Interviewer: The target is host cell attachment-required protein, from unclassified Gammaproteobacteria: MSIWVLVADASRVRLFKALKRNGPLEELRDWTHPESRLHESDLVTDGGGSNSGPGGRHGVAADPVHKPAEAERFAHELVQDLEKARSEGAFSRIYLVASPKVLGLLRKQASTELFDRVSGEIAKDLTTHSAEEIRKQLPPHL

The starting nanobody, numbered sequentially along its chain, is: QVQLQESGGGLVQPGGSLRLSCAASGTSSSIIIMGWYRQAPGKERELVASILGNRFIYYAESVEGRFTISRDNVKNTLYLQMNSLKPEDTAMYYCRDEIRESWGQGTQVTVSS

Predicted complex (target, then binder):
Amino acid sequence: MSIWVLVADASRVRLFKALKRNGPLEELRDWTHPESRLHESDLVTDGGGSNSGPGGRHGVAADPVHKPAEAERFAHELVQDLEKARSEGAFSRIYLVASPKVLGLLRKQASTELFDRVSGEIAKDLTTHSAEEIRKQLPPHL
Amino acid sequence: QVQLQESGGGLVQPGGSLRLSCAASGTSSSIIIMGWYRQAPGKERELVASILGNRFIYYAESVEGRFTISRDNVKNTLYLQMNSLKPEDTAMYYCRDEIRESWGQGTQVTVSS
Repeated sequence: MSIWVLVADASRVRLFKALKRNGPLEELRDWTHPESRLHESDLVTDGGGSNSGPGGRHGVAADPVHKPAEAERFAHELVQDLEKARSEGAFSRIYLVASPKVLGLLRKQASTELFDRVSGEIAKDLTTHSAEEIRKQLPPHL
Repeated sequence: QVQLQESGGGLVQPGGSLRLSCAASGTSSSIIIMGWYRQAPGKERELVASILGNRFIYYAESVEGRFTISRDNVKNTLYLQMNSLKPEDTAMYYCRDEIRESWGQGTQVTVSS
């Protein structure tokens, strides 16, 4: 039985594993999403030039596709990766830890099969916390 | 059984570039978590870069900004683009399936003048 604890914000994914239901978390890896590391201004400051006017590049950068689409794209890609991990048997149970906004996006995109594996959720952004601090927020029995 | 085969290593001068490939076989699906590791003589294997899916990426501090990990799911192949190579990057490079804990046989990268 593999128990995962996934801790995320809109740009970073931290993955933990629990070997025992009452035991500590072991951090496997953390990752970042490359588009989240590219600030909106970085995209509009490339040498392309013609979009730099009031309605041009800044308007494109303020386009809902760029800002709310980043969070939705993040959630979509993360859910796709979790669905694949589920189908390959990487975990039997998963806990999701993220802000209410990120959790909402993940729930909207998760299949029934993935949702059935979610054993708990914590609606807090704990991405900067230690494994021990995160463990204290989770049920004593995972 | 998943089999991993690295290629693309070689001898290169400092400042040069190499692109490593890791072809996966023995599975019809792409591998969800993969990593590149390296091992210099007399040292322990160390993680260099990792990818979850296609876009969630980790780099070791020593290579960030110089190395780029990527993958091609159609070819079931993981890549490591190595730029601005230094003598300290000399090592045997391995790819790994992080879930199945399977290793490739490695490809040698040697950076020397």

How does it sit?

Designer: All structures and binding outcomes here are computed, not measured. CDR2 covers the target's strand around Trp31, with binder Phe56 nestled among target Val13, Trp31, His33, Phe74, Glu77 and Leu78. CDR1 meets the helix bearing Asp81, Lys84 and Glu88, while the framework and CDR3 hold target Arg29.

Interviewer: Binder Gly53 in CDR2 grazes target Asp81. What does Gly53→Ser do?

Designer: Predicted affinity falls sharply, and no reliable pose emerges. There may be no room for a side chain, or the loop may need glycine's flexibility.

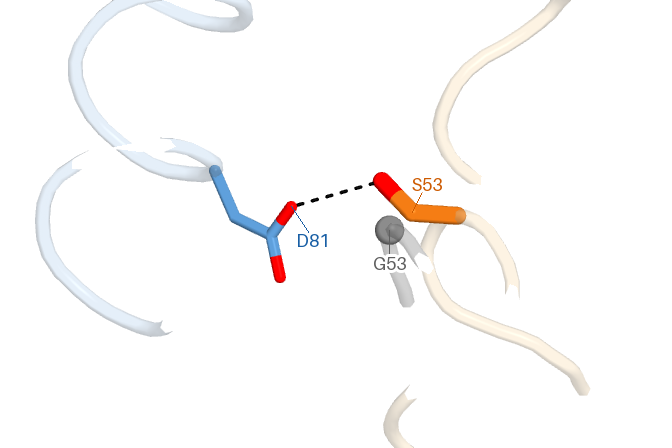
Gly53→Ser beside target Asp81, with the old side chain gray, the new orange and target residues blue. Dashes in these pictures mark polar contacts in a single prediction; the text goes by what most predictions agree on, which may be fewer bonds.

Interviewer: And Tyr58→Leu, where CDR2 brushes target Asp30 and Trp31?

Designer: It ranks worse. Leucine skims those residues and Arg29, and binder Glu64 gains a salt bridge to target Arg37. These contacts don't explain the decline.

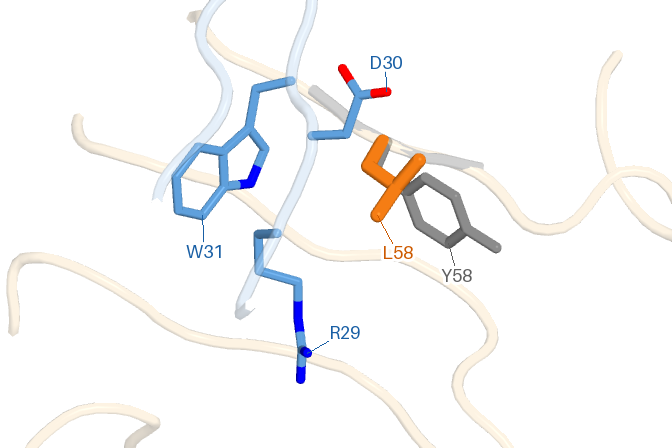
Tyr58→Leu near target Arg29, Asp30 and Trp31.

Interviewer: CDR1's Ser30 hydrogen-bonds to target Lys84. How about Ser30→Leu?

Designer: That is predicted to be neutral, so the parent stays. Leucine rests against Lys84, perhaps making up for the hydrogen bond with nonpolar contact.

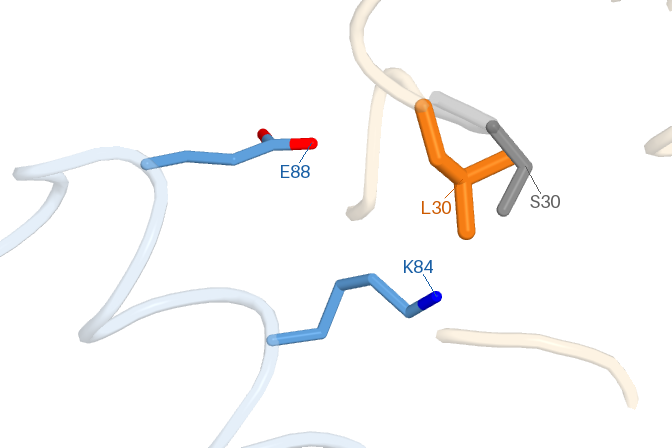
Ser30→Leu with target Lys84 and Glu88.

Interviewer: Leu52 in CDR2 lies against target Trp31 and Asp81. What about Leu52→Arg?

Designer: The mutant ranks far worse and has no dependable pose. Despite the nearby aspartate, a long, charged side chain probably fits poorly into this largely hydrophobic spot.

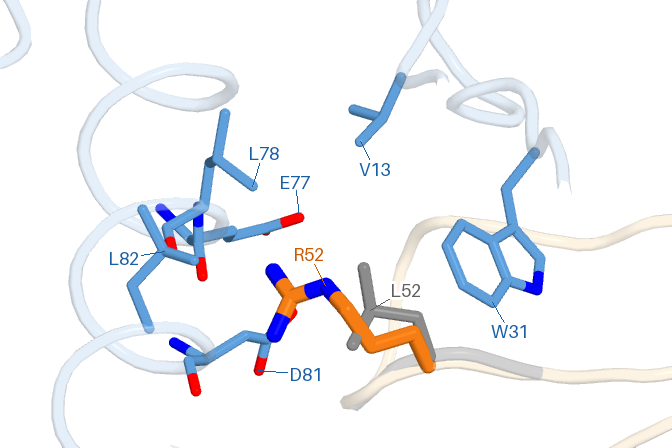
Leu52→Arg laid onto the parent's pose, among target Val13, Trp31, Leu78 and Asp81.

Interviewer: Back at the serine bonded to target Lys84, what about Ser30→Arg?

Designer: Predicted affinity falls. Arginine loses that bond and only grazes target Glu88. Unlike leucine, it brings a positive charge that Lys84 may repel.

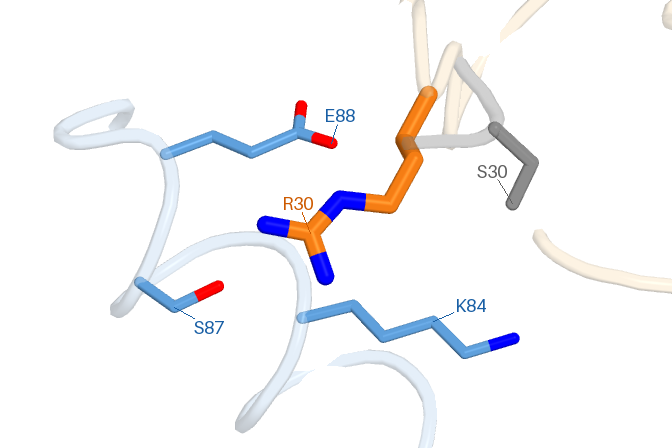
Ser30→Arg near target Lys84, Ser87 and Glu88.

Interviewer: In CDR2, Ser50 contacts target Arg29 and hydrogen-bonds to Trp31, which binder Ile51 just brushes. What does Ser50→Arg/Ile51→Tyr give?

Designer: It is predicted to be strongly deleterious, with no trustworthy pose. Crowding or repulsion from Arg29 is plausible, but neither substitution can be singled out.

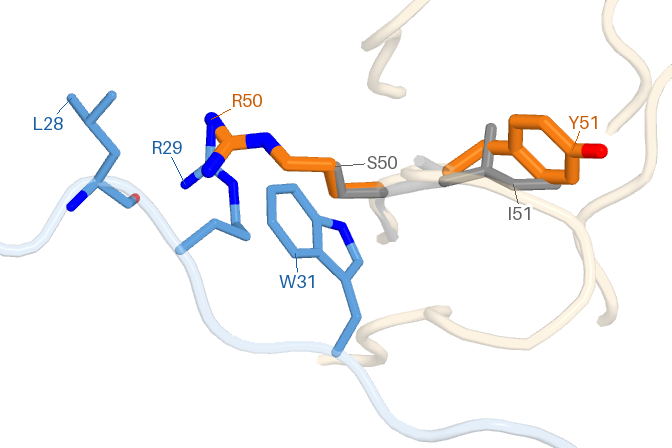
Ser50→Arg/Ile51→Tyr laid onto the parent's pose, beside target Leu28, Arg29 and Trp31.

Interviewer: And Ser50→Phe/Ile51→Val at the same positions?

Designer: This also ranks far worse, without a convincing pose. Both mutants swap a small hydroxyl-bearing residue for a bulky one, suggesting that position 50 is tight, though the changes at 51 could contribute.

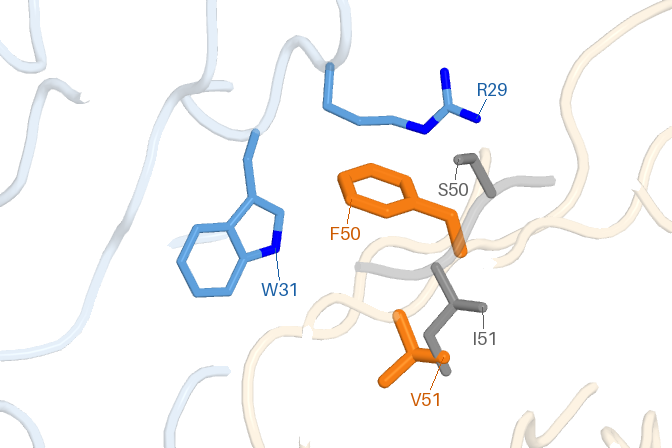
Ser50→Phe/Ile51→Val beside target Arg29 and Trp31.

Interviewer: Ile57 in CDR2 makes a backbone-to-backbone hydrogen bond with target Thr32. What of Ile57→Thr?

Designer: Predicted affinity rises, and this becomes the parent. The backbone bond persists, so the contacts offer no clear explanation. Threonine may keep the strand-friendly branching while tolerating solvent better.

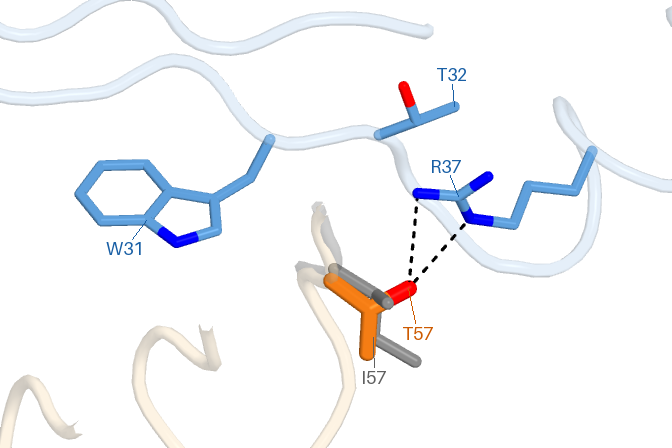
Ile57→Thr with target Trp31, Thr32 and Arg37.

Interviewer: CDR3's Ile99 now leans on target Trp4 and Ala90. How does Ile99→Thr fare?

Designer: It ranks worse. Threonine keeps Ala90 but loses Trp4, although binder Glu101 gains a salt bridge to target Lys17. This patch seems to prefer the larger hydrophobic side chain.

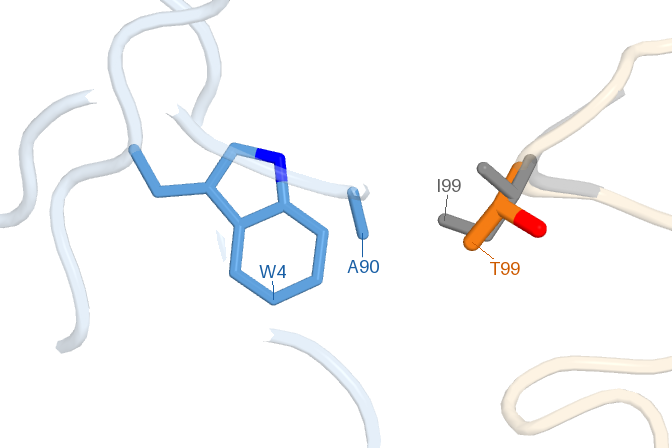
Ile99→Thr with target Trp4 and Ala90.

Interviewer: Ile32 in CDR1 sits against target Asp81, Lys84 and Ala85. What about Ile32→Val?

Designer: Predicted affinity is essentially unchanged, and the substitution isn't kept. Valine touches the same residues, so the extra carbon appears dispensable.

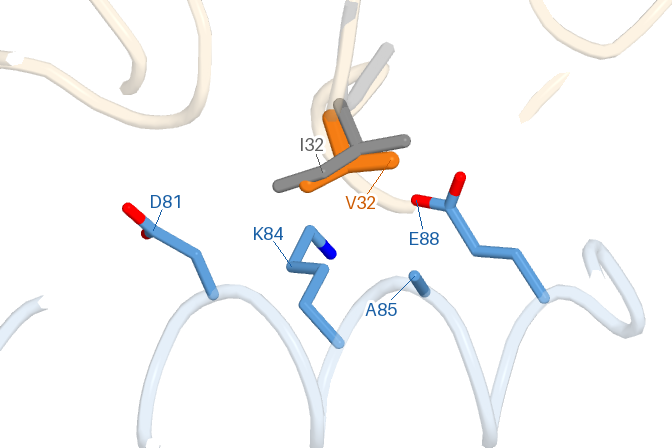
Ile32→Val against target Asp81, Lys84, Ala85 and Glu88.

Interviewer: And Ile32→Tyr, against that same helix?

Designer: That is predicted to be highly deleterious, and no credible pose remains. A site that accepts isoleucine and valine probably lacks room for an aromatic ring.

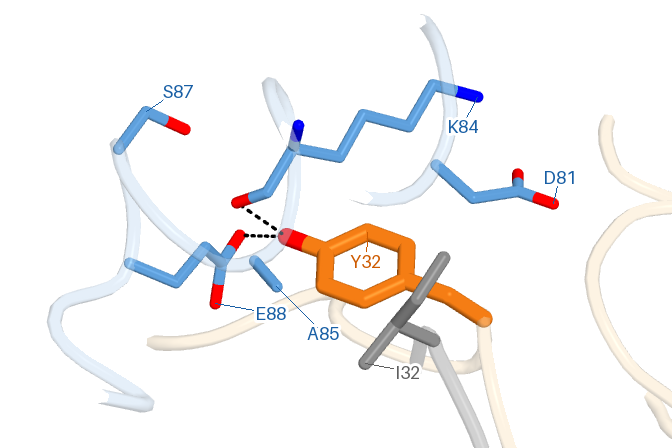
Ile32→Tyr near target Asp81, Lys84, Ala85 and Glu88.

Interviewer: What about Ile32→Val/Tyr58→Gly, changing that helix contact together with the tyrosine that skims target Asp30 and Trp31?

Designer: It ranks better and becomes the parent. Binder Val32 additionally reaches target Glu88, while Gly58 still only skims the strand. Binder Ile99 trades target Trp4 for Ala85 and Glu88, and binder Arg100 forms a salt bridge with Glu88. Valine alone is neutral, which points to glycine or the combination. Removing the side chain at 58, which leucine doesn't do, may let the nanobody settle differently.

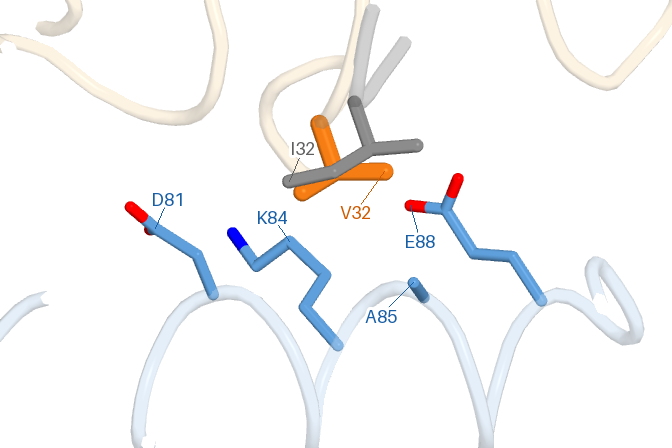
Ile32→Val in the double mutant, with target Asp81, Lys84, Ala85 and Glu88.

Interviewer: CDR1's Ile31 grazes target Glu88, and CDR2's Gly53 grazes Asp81. What does Ile31→Phe/Gly53→Thr do?

Designer: Predicted affinity falls steeply. Binder Phe31 finds no lasting contact, while Thr53 presses on target Glu77 and makes a backbone hydrogen bond to Asp81. Binder Leu52 and Phe56 gain contacts, but Val32 loses target Ala85 and Glu88, and binder Ile33 loses target Trp4. A side chain at 53 may displace the nanobody, consistent with the serine mutant, though phenylalanine could share the blame.

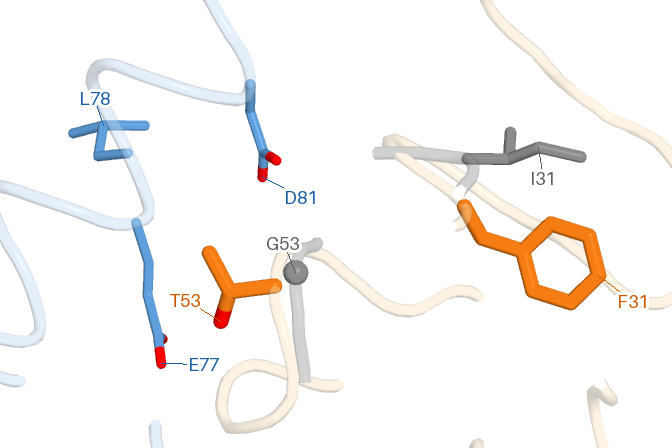
Ile31→Phe/Gly53→Thr near target Glu77, Leu78 and Asp81, with the parent laid onto the mutant's pose.

Interviewer: Arg100 in CDR3 has that salt bridge to target Glu88. How about Arg100→Thr?

Designer: The mutant ranks worse. Threonine makes no stable contact, and binder Val32 and Ile99 also lose Glu88, though binder Arg55 now rests on target Glu77. Arginine probably helps hold this parent against the helix's end.

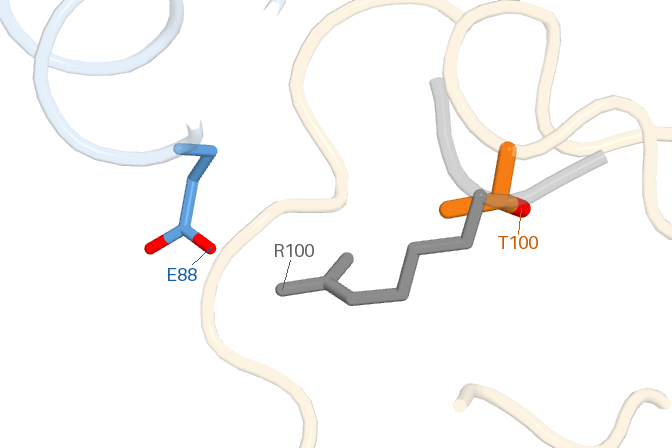
Arg100→Thr near target Glu88.

Interviewer: CDR2's Arg55 forms salt bridges with target Glu35 and Glu77, but lies near the positive Arg73. And Arg55→His?

Designer: It is predicted to be neutral, so arginine stays. Histidine lies against Glu77 without the salt bridges, and binder Ile99 loses target Glu88. Relief from repulsion may offset the lost attraction.

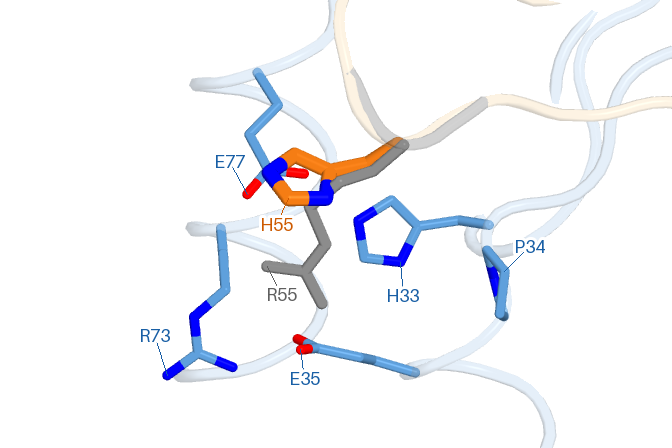
Arg55→His among target His33, Pro34, Glu35, Arg73 and Glu77.

Interviewer: What about Ile31→Ser, where CDR1 lightly touches target Glu88?

Designer: That is predicted to be beneficial and is carried forward. Serine itself still only brushes Glu88, but binder Val32 gains a backbone hydrogen bond to it, and binder Ser50 hydrogen-bonds to target Arg29. Arg100 loses its salt bridge, so that pairing seems not to be essential. A small polar residue may let CDR1 seat more comfortably.

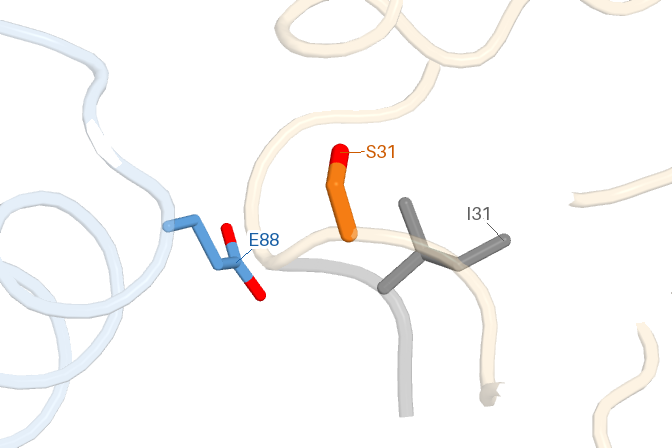
Ile31→Ser beside target Glu88.

Interviewer: Binder Leu52 still lies against target Trp31 and Asp81. What does Leu52→Arg do in this parent?

Designer: Again it ranks far worse, with no reliable pose. The intervening substitutions apparently leave this site just as unsuited to arginine.

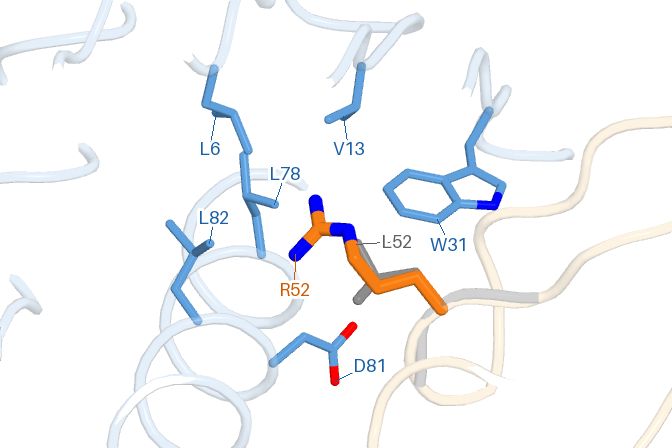
Leu52→Arg laid onto the parent's pose, among target Leu6, Val13, Trp31, Leu78, Asp81 and Leu82.

Interviewer: Which design comes out best overall?

Designer: The one carrying Ile31→Ser/Ile32→Val/Ile57→Thr/Tyr58→Gly. It ranks far better than the start, with a confidently predicted interface. Its sequence is: QVQLQESGGGLVQPGGSLRLSCAASGTSSSSVIMGWYRQAPGKERELVASILGNRFTGYAESVEGRFTISRDNVKNTLYLQMNSLKPEDTAMYYCRDEIRESWGQGTQVTVSS

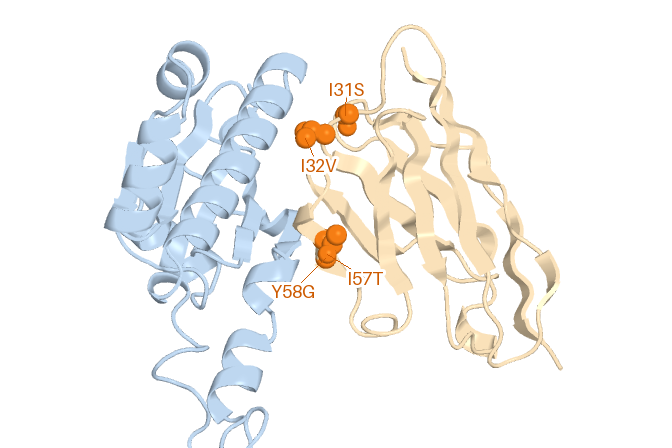
The final complex, with the target pale blue, the binder pale orange and side chains that differ from the start as orange spheres.

Interviewer: So what does this target want from a binder?

Designer: The predictions favor a hydrophobic core around target Trp31, supplied by binder Ile33, Leu52 and Phe56. Target Arg29 is held by hydrogen bonds from binder Tyr37 and Ser50, packing from Leu47 and a salt bridge from Glu98. Of these positions, only 50 and 52 are varied, so the others' roles rest on modelled contacts.

Along the target's helix, the predictions favor a compact aliphatic residue at binder position 32, serine at 31, isoleucine at 99 and arginine over threonine at 100. Beside the strand, they favor threonine at 57, its backbone paired with target Thr32, and glycine at 58, at least alongside Val32. Position 55 accepts arginine or histidine. They disfavor arginine at 30 or 52, tyrosine at 32, replacing Gly53, and probably bulk at 50.